Nanobody edits against a bacterial DUF4224 domain-containing protein

The binder, a nanobody, covers a surface of strands and adjoining loops on a bacterial DUF4224 domain-containing protein, where hydrophobic side chains lie among polar and charged ones. All structures and outcomes here are computed by a structural model, so they are plausible but untested by experiment.

Target sequence: MIATQVPDRRKPDAEQVSNSIHWHAMTAEQQLAFYRLQGYGYRLLFVRNLLSGPLAIIAQHAQLATISSAGELDLQPDIRLRA

Starting binder: QVQLVESGGGLVQAGGSLRLSCAASGSFLRPLIMGWYRQAPGKERELVAAILSNGKTEYADSVKGRFTISRDNAKNTVYLQMNSLKPEDTAVYYCNFLLVFRRGGDLDVEDYWGKGTPVTVSS

Structure prediction before any mutation:
Amino acid sequence: MIATQVPDRRKPDAEQVSNSIHWHAMTAEQQLAFYRLQGYGYRLLFVRNLLSGPLAIIAQHAQLATISSAGELDLQPDIRLRA
Amino acid sequence: QVQLVESGGGLVQAGGSLRLSCAASGSFLRPLIMGWYRQAPGKERELVAAILSNGKTEYADSVKGRFTISRDNAKNTVYLQMNSLKPEDTAVYYCNFLLVFRRGGDLDVEDYWGKGTPVTVSS
């Protein structure tokens, strides 16, 4: 029985554990803001602990966004400073 | 593969200055967060300074007013200007990048660390 149950490009278990860790690292305000965005197809990619608190990094296709520890959404996290 | 290369460390007298550099090379779209951490012997690694893609910066209280983080987006390089150095700043300094990748038509991020550059501040 040789099925396609073995991922050939990814490690789903490690990715699933990473996503669960990031979810639980968020504040309640971040979790609420993220819930509203899941309907638009955003995925939780990473949570970085900064001095100001956790920063949630989310993405939908080619659009990145961040959610601050207070639940503030930034849809333009990559602002070019020179043209 | 991605590589981070730190430079600019060394031995300096108290009151002196150093400028650390860290360049990211390899296959990635762009940095999202760049930062500097440090670890003194017997202590945990601590965040010193970070700069986000939108230009917002953060500094540990112990370095505010003395250290300045900056970046060159065209070179995927982050800098730490370290002024008024104190013996307490003695540590191995690590650069850290959260990099953006395209995977399967979607975006992803991954965390990368430099090997570290030692800084010793003599009294």
């Amino acid at each position: 029985m040789i099925a396609t149950q073995v991922p050939d490009r990814r490690k789903p278990d490690a990715e699933q554990v990473s996503n669960s860790i990031h979810w639980h690292a968020m504040t309640a305000e971040q979790q609420l803001a993220f819930y509203r965005l899941q309907g638009y197809g955003y995925r939780l990619l990473f949570v970085r602990n900064l001095l100001s608190g956790p920063l949630a990094i989310i993405a939908q296709h080619a659009q990145l966004a961040t959610i601050s520890s207070a639940g503030e959404l930034d849809l333009q996290p990559d602002i070019r400073l020179r043209a | 593969q991605v590589q981070l290369v730190e430079s600019g460390g060394g031995l300096v007298q108290a009151g002196g200055s150093l400028r650390l550099s860290c360049a990211a090379s390899g296959s990635f779209l762009r940095p999202l967060i760049m930062g500097w951490y440090r670890q003194a012997p017997g202590k945990e690694r601590e965040l010193v300074a970070a700069i986000l893609s939108n230009g917002k910066t953060e500094y540990a209280d112990s370095v505010k007013g003395r250290f300045t983080i900056s970046r060159d987006n065209a070179k995927n390089t982050v800098y730490l200007q370290m002024n008024s150095l104190k013996p307490e700043d003695t540590a191995v300094y690590y650069c850290n990048f959260l990099l953006v990748f395209r995977r399967g038509g979607d975006l992803d991020v991954e965390d990368y660390w430099g090997k570290g550059t030692p800084v010793t501040v003599s009294s």

Residues are numbered sequentially along each chain, not by an antibody scheme. The target's strands carry F46, R48, L50, I57 and L64, and its loops carry H61 and D78. Edits fall in the binder's three binding loops, CDR1, CDR2 and CDR3, and the residues they touch belong to the target. Each round starts from the best design so far and is compared with it, and edits carry forward only where stated.

Round 1. In the binder, A50 of CDR2 grazes target L50, while L98 of CDR3 rests against F46 and I57. What do A50K and L98F do together? Prediction: Predicted affinity falls sharply. The model finds no reliable placement for the binder. Either larger side chain may crowd the interface, but their effects cannot be separated.

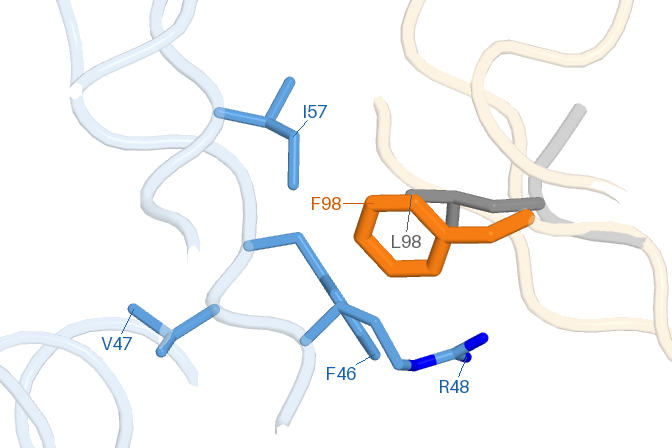
L98F is overlaid on the earlier complex near target F46, V47, R48 and I57, with the old side chain gray, the new one orange and target residues blue. Throughout, dashed lines are the polar contacts of just the one model drawn; the text follows the consensus of the predictions, so the two can differ.

Round 2. Y59 of CDR2 brushes target L51, and L107 of CDR3 lies against A62 and L64, its backbone hydrogen-bonded to that of H61. What follows from Y59H and L107M? Prediction: Predicted binding is stronger, and both edits carry forward. The new residues keep the same partners, so the contacts do not explain the gain or show which edit supplies it.

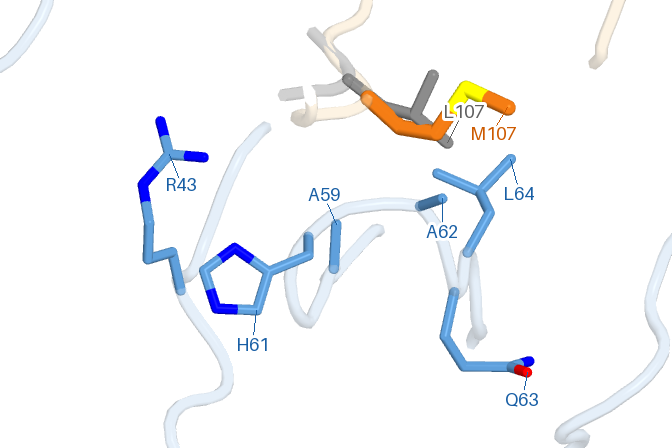
L107M is shown with target R43, A59, H61, A62, Q63 and L64.

Round 3. R30 of CDR1 leans on target D78 and forms a salt bridge with it. How does R30A fare? Prediction: Predicted affinity is essentially unchanged, and the edit is set aside. The bridge disappears, while binder A30 and L32 both meet target I79. Either the bridge contributes little or the new hydrophobic contacts make up for it.

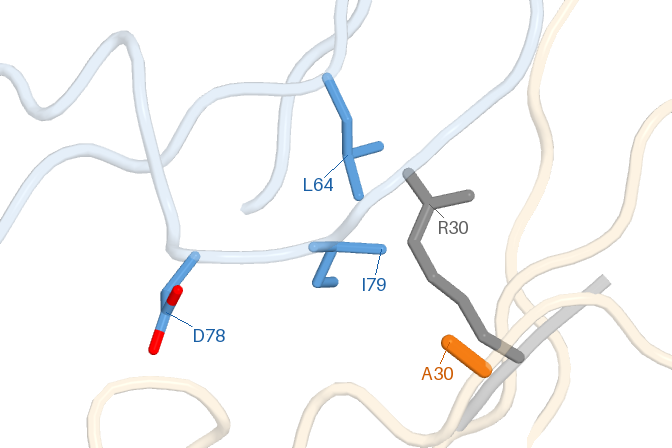
R30A appears beside target L64, D78 and I79.

Round 4. P31 of CDR1 has no lasting contact with the target. What does P31L do? Prediction: Predicted affinity decreases. Leucine finds no steady partner either, and the binder shifts on the target. Proline restricts the backbone, so it may hold this loop in a useful shape.

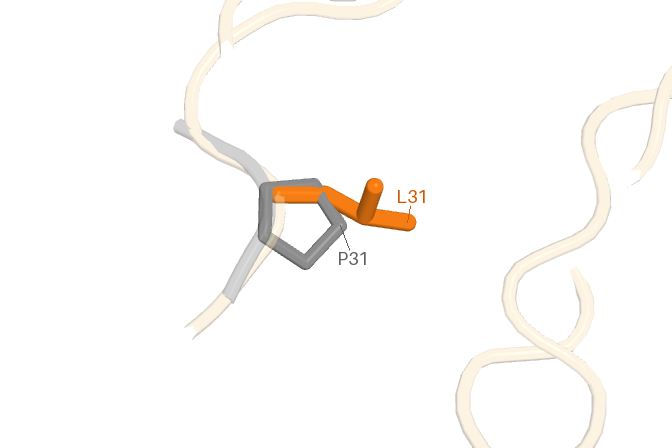
P31L is shown with no target residue near enough to draw.

Round 5. In CDR3, D106 hydrogen-bonds to target H61, and V109 sits against L45, F46 and I57. What happens with D106T and V109I? Prediction: Predicted binding is weaker. I109 keeps the same partners, but T106 only skims R43 and H61, and binder M107 loses its backbone bond to H61. A looser hold on that target loop is a plausible cause, though neither edit is isolated.

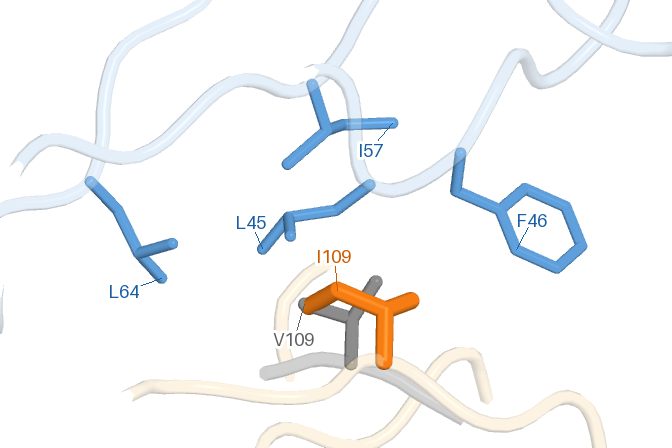
V109I is drawn among target L45, F46, I57 and L64.

Round 6. I33 of CDR1 rests on target R48, while G105 of CDR3 lightly meets H61 and A62. What comes of I33V and G105R? Prediction: Predicted affinity holds about level, and neither edit is kept. The shorter V33 just reaches R48, L50 and L55, while R105 bonds backbone to backbone with A62. A small loss and a small gain may cancel.

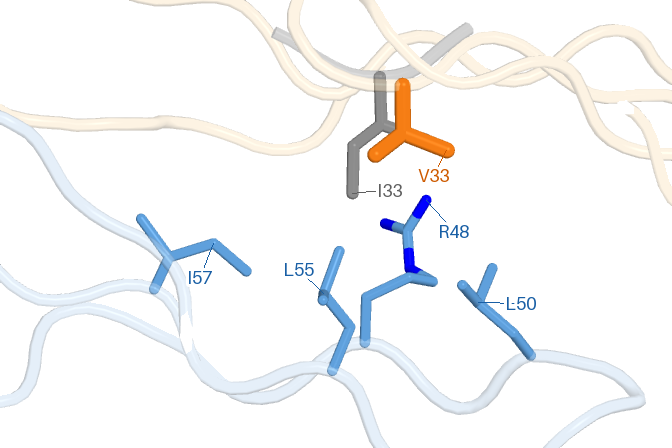
I33V is shown near target R48, L50, L55 and I57.

Round 7. With binder I33 against target R48 and binder D106 bonded to H61, what is the effect of I33E and D106N? Prediction: Predicted binding is much weaker. No dependable bound structure emerges. Glutamate could in principle pair with R48, but nearby target L50, L55 and I57 may make this spot too hydrophobic for a charge. D106N may also contribute.

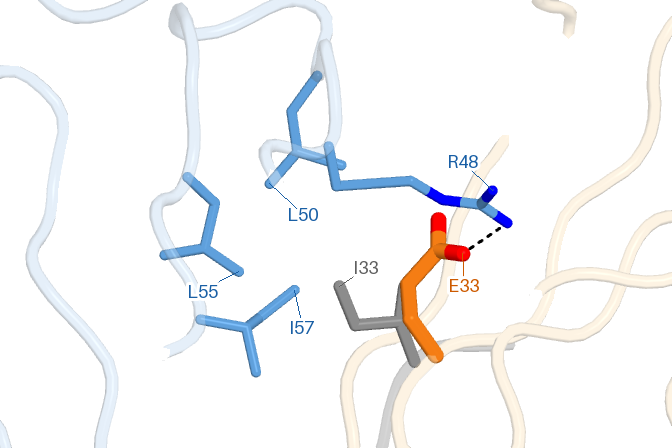
I33E is drawn with target R48, L50, L55 and I57.

Round 8. In CDR3, L98 contacts target F46 and I57, and D108 grazes L45. How do L98N and D108Y fare? Prediction: Predicted affinity falls. N98 hydrogen-bonds to R48, and Y108 only brushes R43 and L45. Binder V109 loses contact with F46, and binder D111 loses its salt bridge to R48. The new polar bond seems a poor trade for that packing and charge pairing, although D108Y may share the blame.

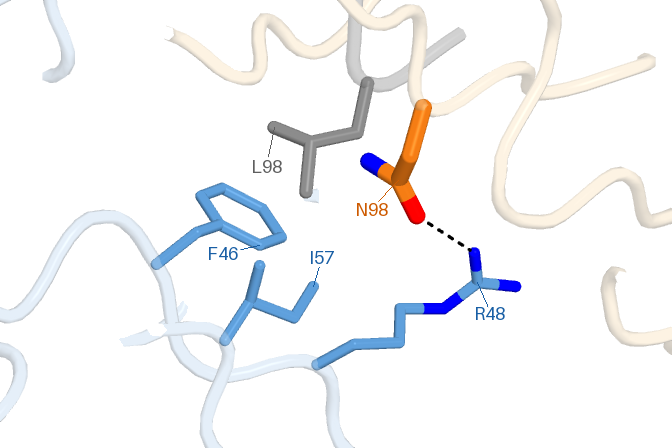
L98N appears with target F46, R48 and I57.

Round 9. G55 of CDR2 scarcely reaches target L81, while D111 of CDR3 lies on F46 and forms a salt bridge with R48. What do G55Q and D111R do? Prediction: Predicted affinity decreases greatly. The binder docks differently, with R111 engaging E15 and Q38 and with Q55 lacking a steady partner. Repulsion between R111 and target R48 probably disfavors the original arrangement.

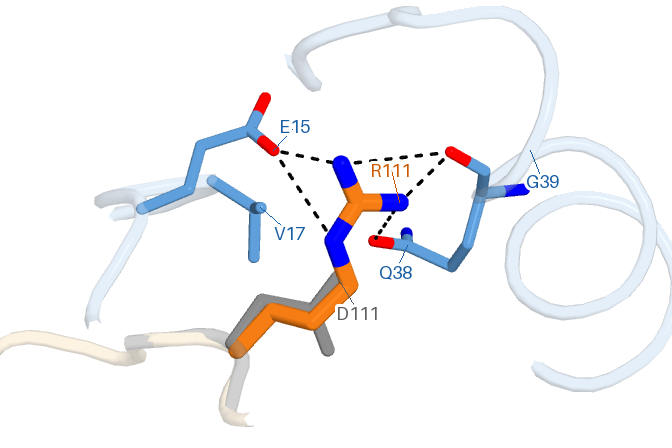
D111R is shown in an overlay of the two binders near target E15, V17, Q38 and G39.

Round 10. S53 of CDR2 hydrogen-bonds to the backbone of target P77 and touches D78, while binder D111 engages F46 and R48. What about S53M with D111L? Prediction: Predicted binding is far weaker. The binder sits differently, with L111 against Y35 and Q38 and M53 skimming W23 and H24. Leucine cannot form the R48 salt bridge, which may explain the move, though S53M could play a part.

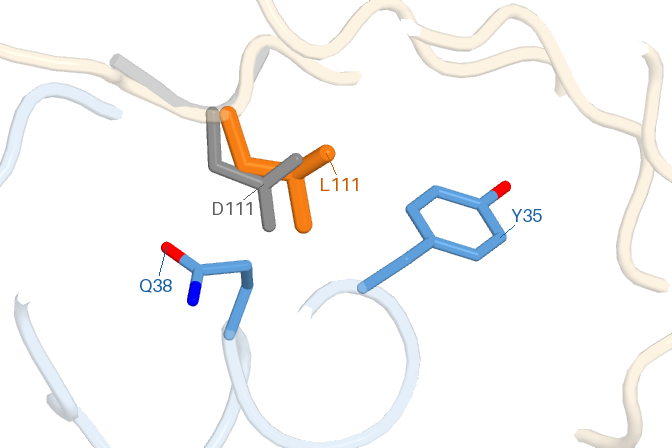
D111L is shown with the two binders superimposed beside target Y35 and Q38.

Round 11. Binder D108 brushes target L45, and its neighbor V109 nestles against L45, F46 and I57. What results from D108E and V109T? Prediction: The pair makes predicted binding weaker. E108 still brushes L45, but T109 makes only faint contact with L45 and I57. Binder S53 loses its bond to P77, and binder D111 its packing against F46. Threonine is close to valine in shape, so its hydroxyl may be what suits this hydrophobic patch poorly.

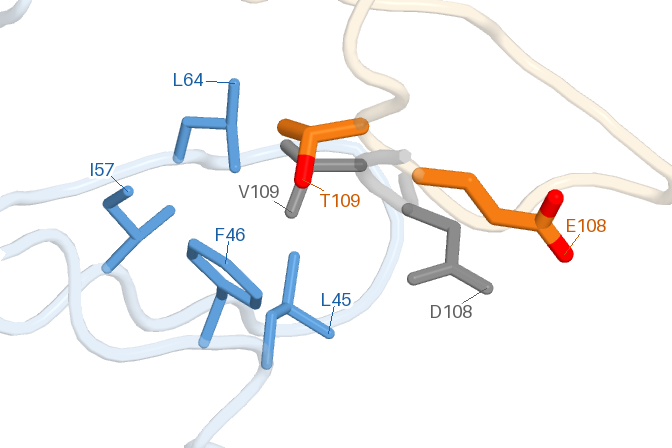
V109T and D108E are drawn with target L45, F46, I57 and L64.

Round 12. Binder L98 meets target F46 and I57, and binder D106 bonds to H61. How does the design respond to L98Y and D106L? Prediction: Predicted affinity falls steeply. The model cannot settle on a placement. As in round 1, an aromatic ring may be too bulky at position 98, but leucine at 106 also removes a hydrogen-bonding side chain.

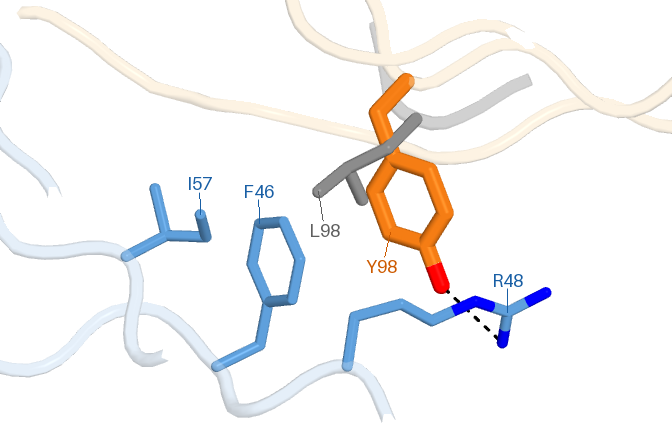
L98Y is shown beside target F46, R48 and I57.

Round 13. Binder P31 has no steady partner on the target. What does P31Y bring? Prediction: Predicted affinity decreases. Y31 reaches target L81, but binder R30 no longer rests against D78. Together with round 4, this suggests that proline's effect on loop shape is worth more than an added contact.

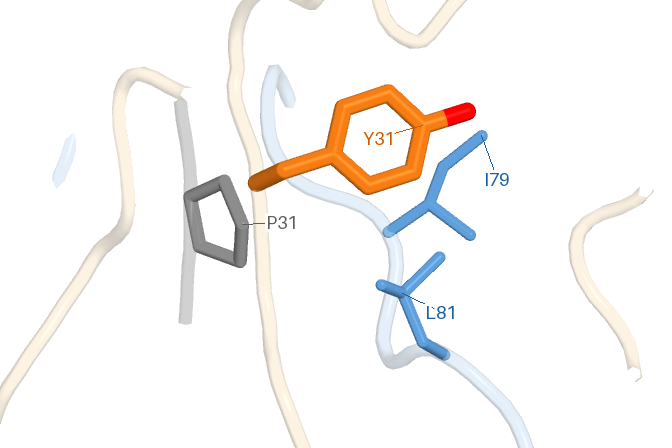
P31Y appears near target I79 and L81.

Round 14. Binder D111 touches target F46 and pairs with the charge of R48. What does D111Y do alone? Prediction: Predicted binding is much weaker. The model gives no trustworthy complex. This single edit ties the loss to position 111, where a small acidic side chain seems necessary to partner R48.

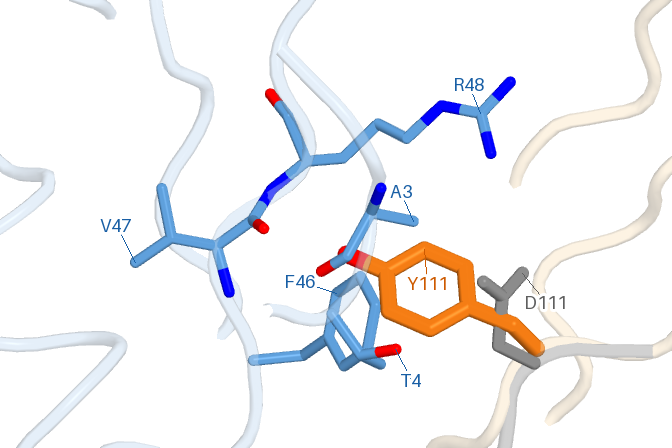
D111Y is overlaid on the earlier complex near target A3, T4, F46, V47 and R48.

Round 15. L32 of CDR1 lies against target I57 and L64, and binder D111 against F46 and R48. What follows from L32W and D111G? Prediction: There is a large fall in predicted affinity. The binder moves to another surface, where W32 contacts W23, M26, Q31, F34 and L44, and G111 grazes Q38. Losing the aspartate could account for this, so tryptophan's own effect is uncertain.

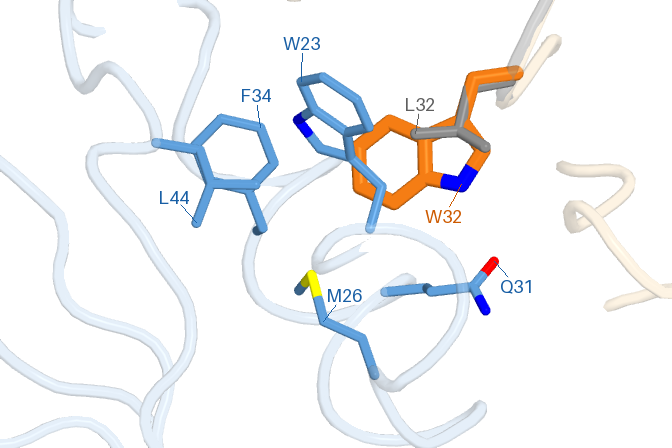
L32W is shown in an overlay of the two binders with target W23, M26, Q31, F34 and L44.

Round 16. Binder R30 forms a salt bridge with target D78, while binder S53 touches D78 and bonds to the backbone of P77. How do R30A and S53Y fare together? Prediction: Predicted affinity rises, and both edits join the best design so far. Y53 hydrogen-bonds to T66 and D74 and lies against T66, P77 and I79. A30 meets L81, and binder G26, F28 and L29 gain contacts with target R82, although binder L98 loses I57. Since R30A alone is neutral, tyrosine's ring and hydroxyl probably drive the gain, perhaps helped by alanine letting CDR1 resettle.

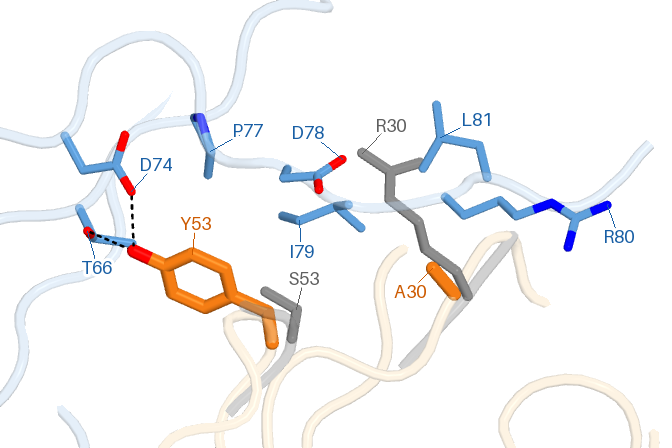
S53Y and R30A are drawn with target T66, D74 and the stretch from P77 to L81.

Round 17. Binder Y53 now engages target T66, D74, P77 and I79, while binder D106 touches and hydrogen-bonds to H61. What happens with Y53G and D106S? Prediction: Predicted affinity decreases sharply. G53 merely skims P77 and D78, and S106 touches H61 without the bond. Binder G26 loses its bond to R82, though binder L98 regains I57. Removing the tyrosine is the likely main cost, but D106S may add to it.

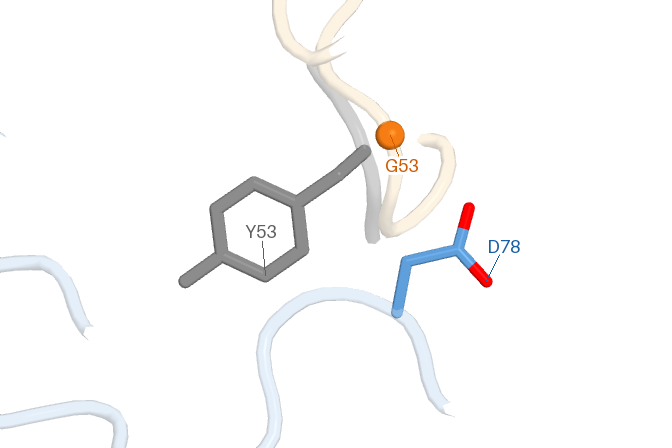
Y53G is shown with the two binders superimposed near target D78.

Round 18. Binder L32 now rests against target I57 and I79. What does L32M do? Prediction: Predicted affinity increases, and the edit is kept. M32 has the same partners, so the contacts alone do not explain the gain. Its flexible, unbranched side chain may fit better between the two isoleucines.

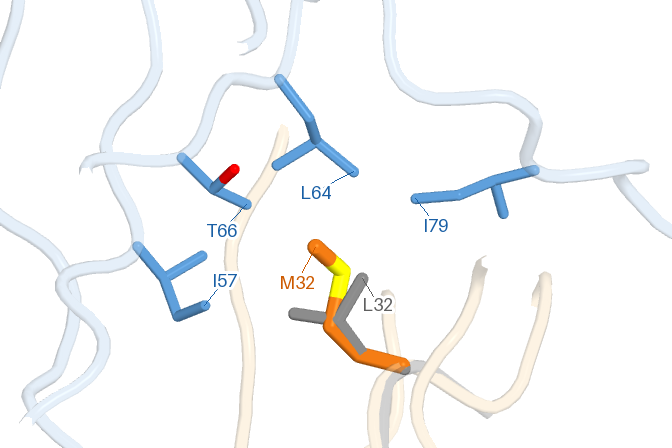
L32M appears among target I57, L64, T66 and I79.

The best design overall comes from round 18 and carries R30A, L32M, S53Y, Y59H and L107M. Its predicted binding is far stronger than that of the starting binder, and its interface is modelled with confidence.

Final binder: QVQLVESGGGLVQAGGSLRLSCAASGSFLAPMIMGWYRQAPGKERELVAAILYNGKTEHADSVKGRFTISRDNAKNTVYLQMNSLKPEDTAVYYCNFLLVFRRGGDMDVEDYWGKGTPVTVSS

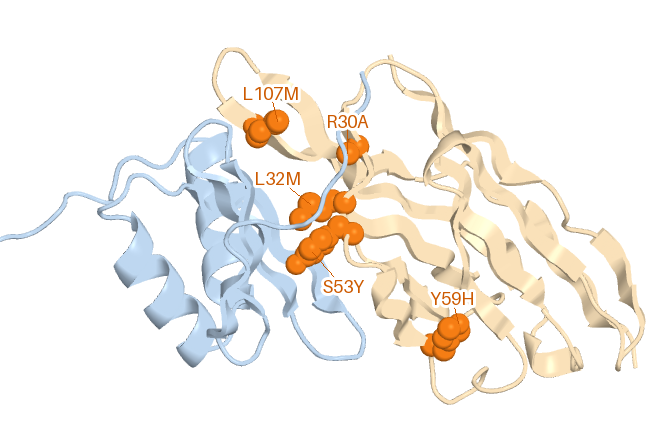
The whole final complex shows the target in pale blue and the binder in pale orange, with side chains that differ from the start as orange spheres.

On this target's strands, the predictions favor a charge pair surrounded by modestly sized hydrophobic side chains. Binder D111 pairs with target R48, which also meets binder N96 and I33. Binder L98 and V109 cover target F46, binder V100 meets L64, and methionine at binder position 32 spans I57 and I79.

Around that center, they favor tyrosine at binder position 53, where it can both pack and hydrogen-bond, and proline at 31, probably for loop shape. Alanine suffices at 30. Hydrogen bonds involving the backbone secure the edges, linking CDR1 to target R82, binder E58 to L51 and S52, and binder G105 and M107 to A62 and H61 respectively.

The predictions argue most clearly against replacing binder D111 or P31. With less certainty, because these edits come in pairs, they also argue against aromatic or polar residues at 98, a negative charge at 33, lysine at 50, glycine at 53, threonine at 109, and giving up the aspartate at 106 that bonds to target H61.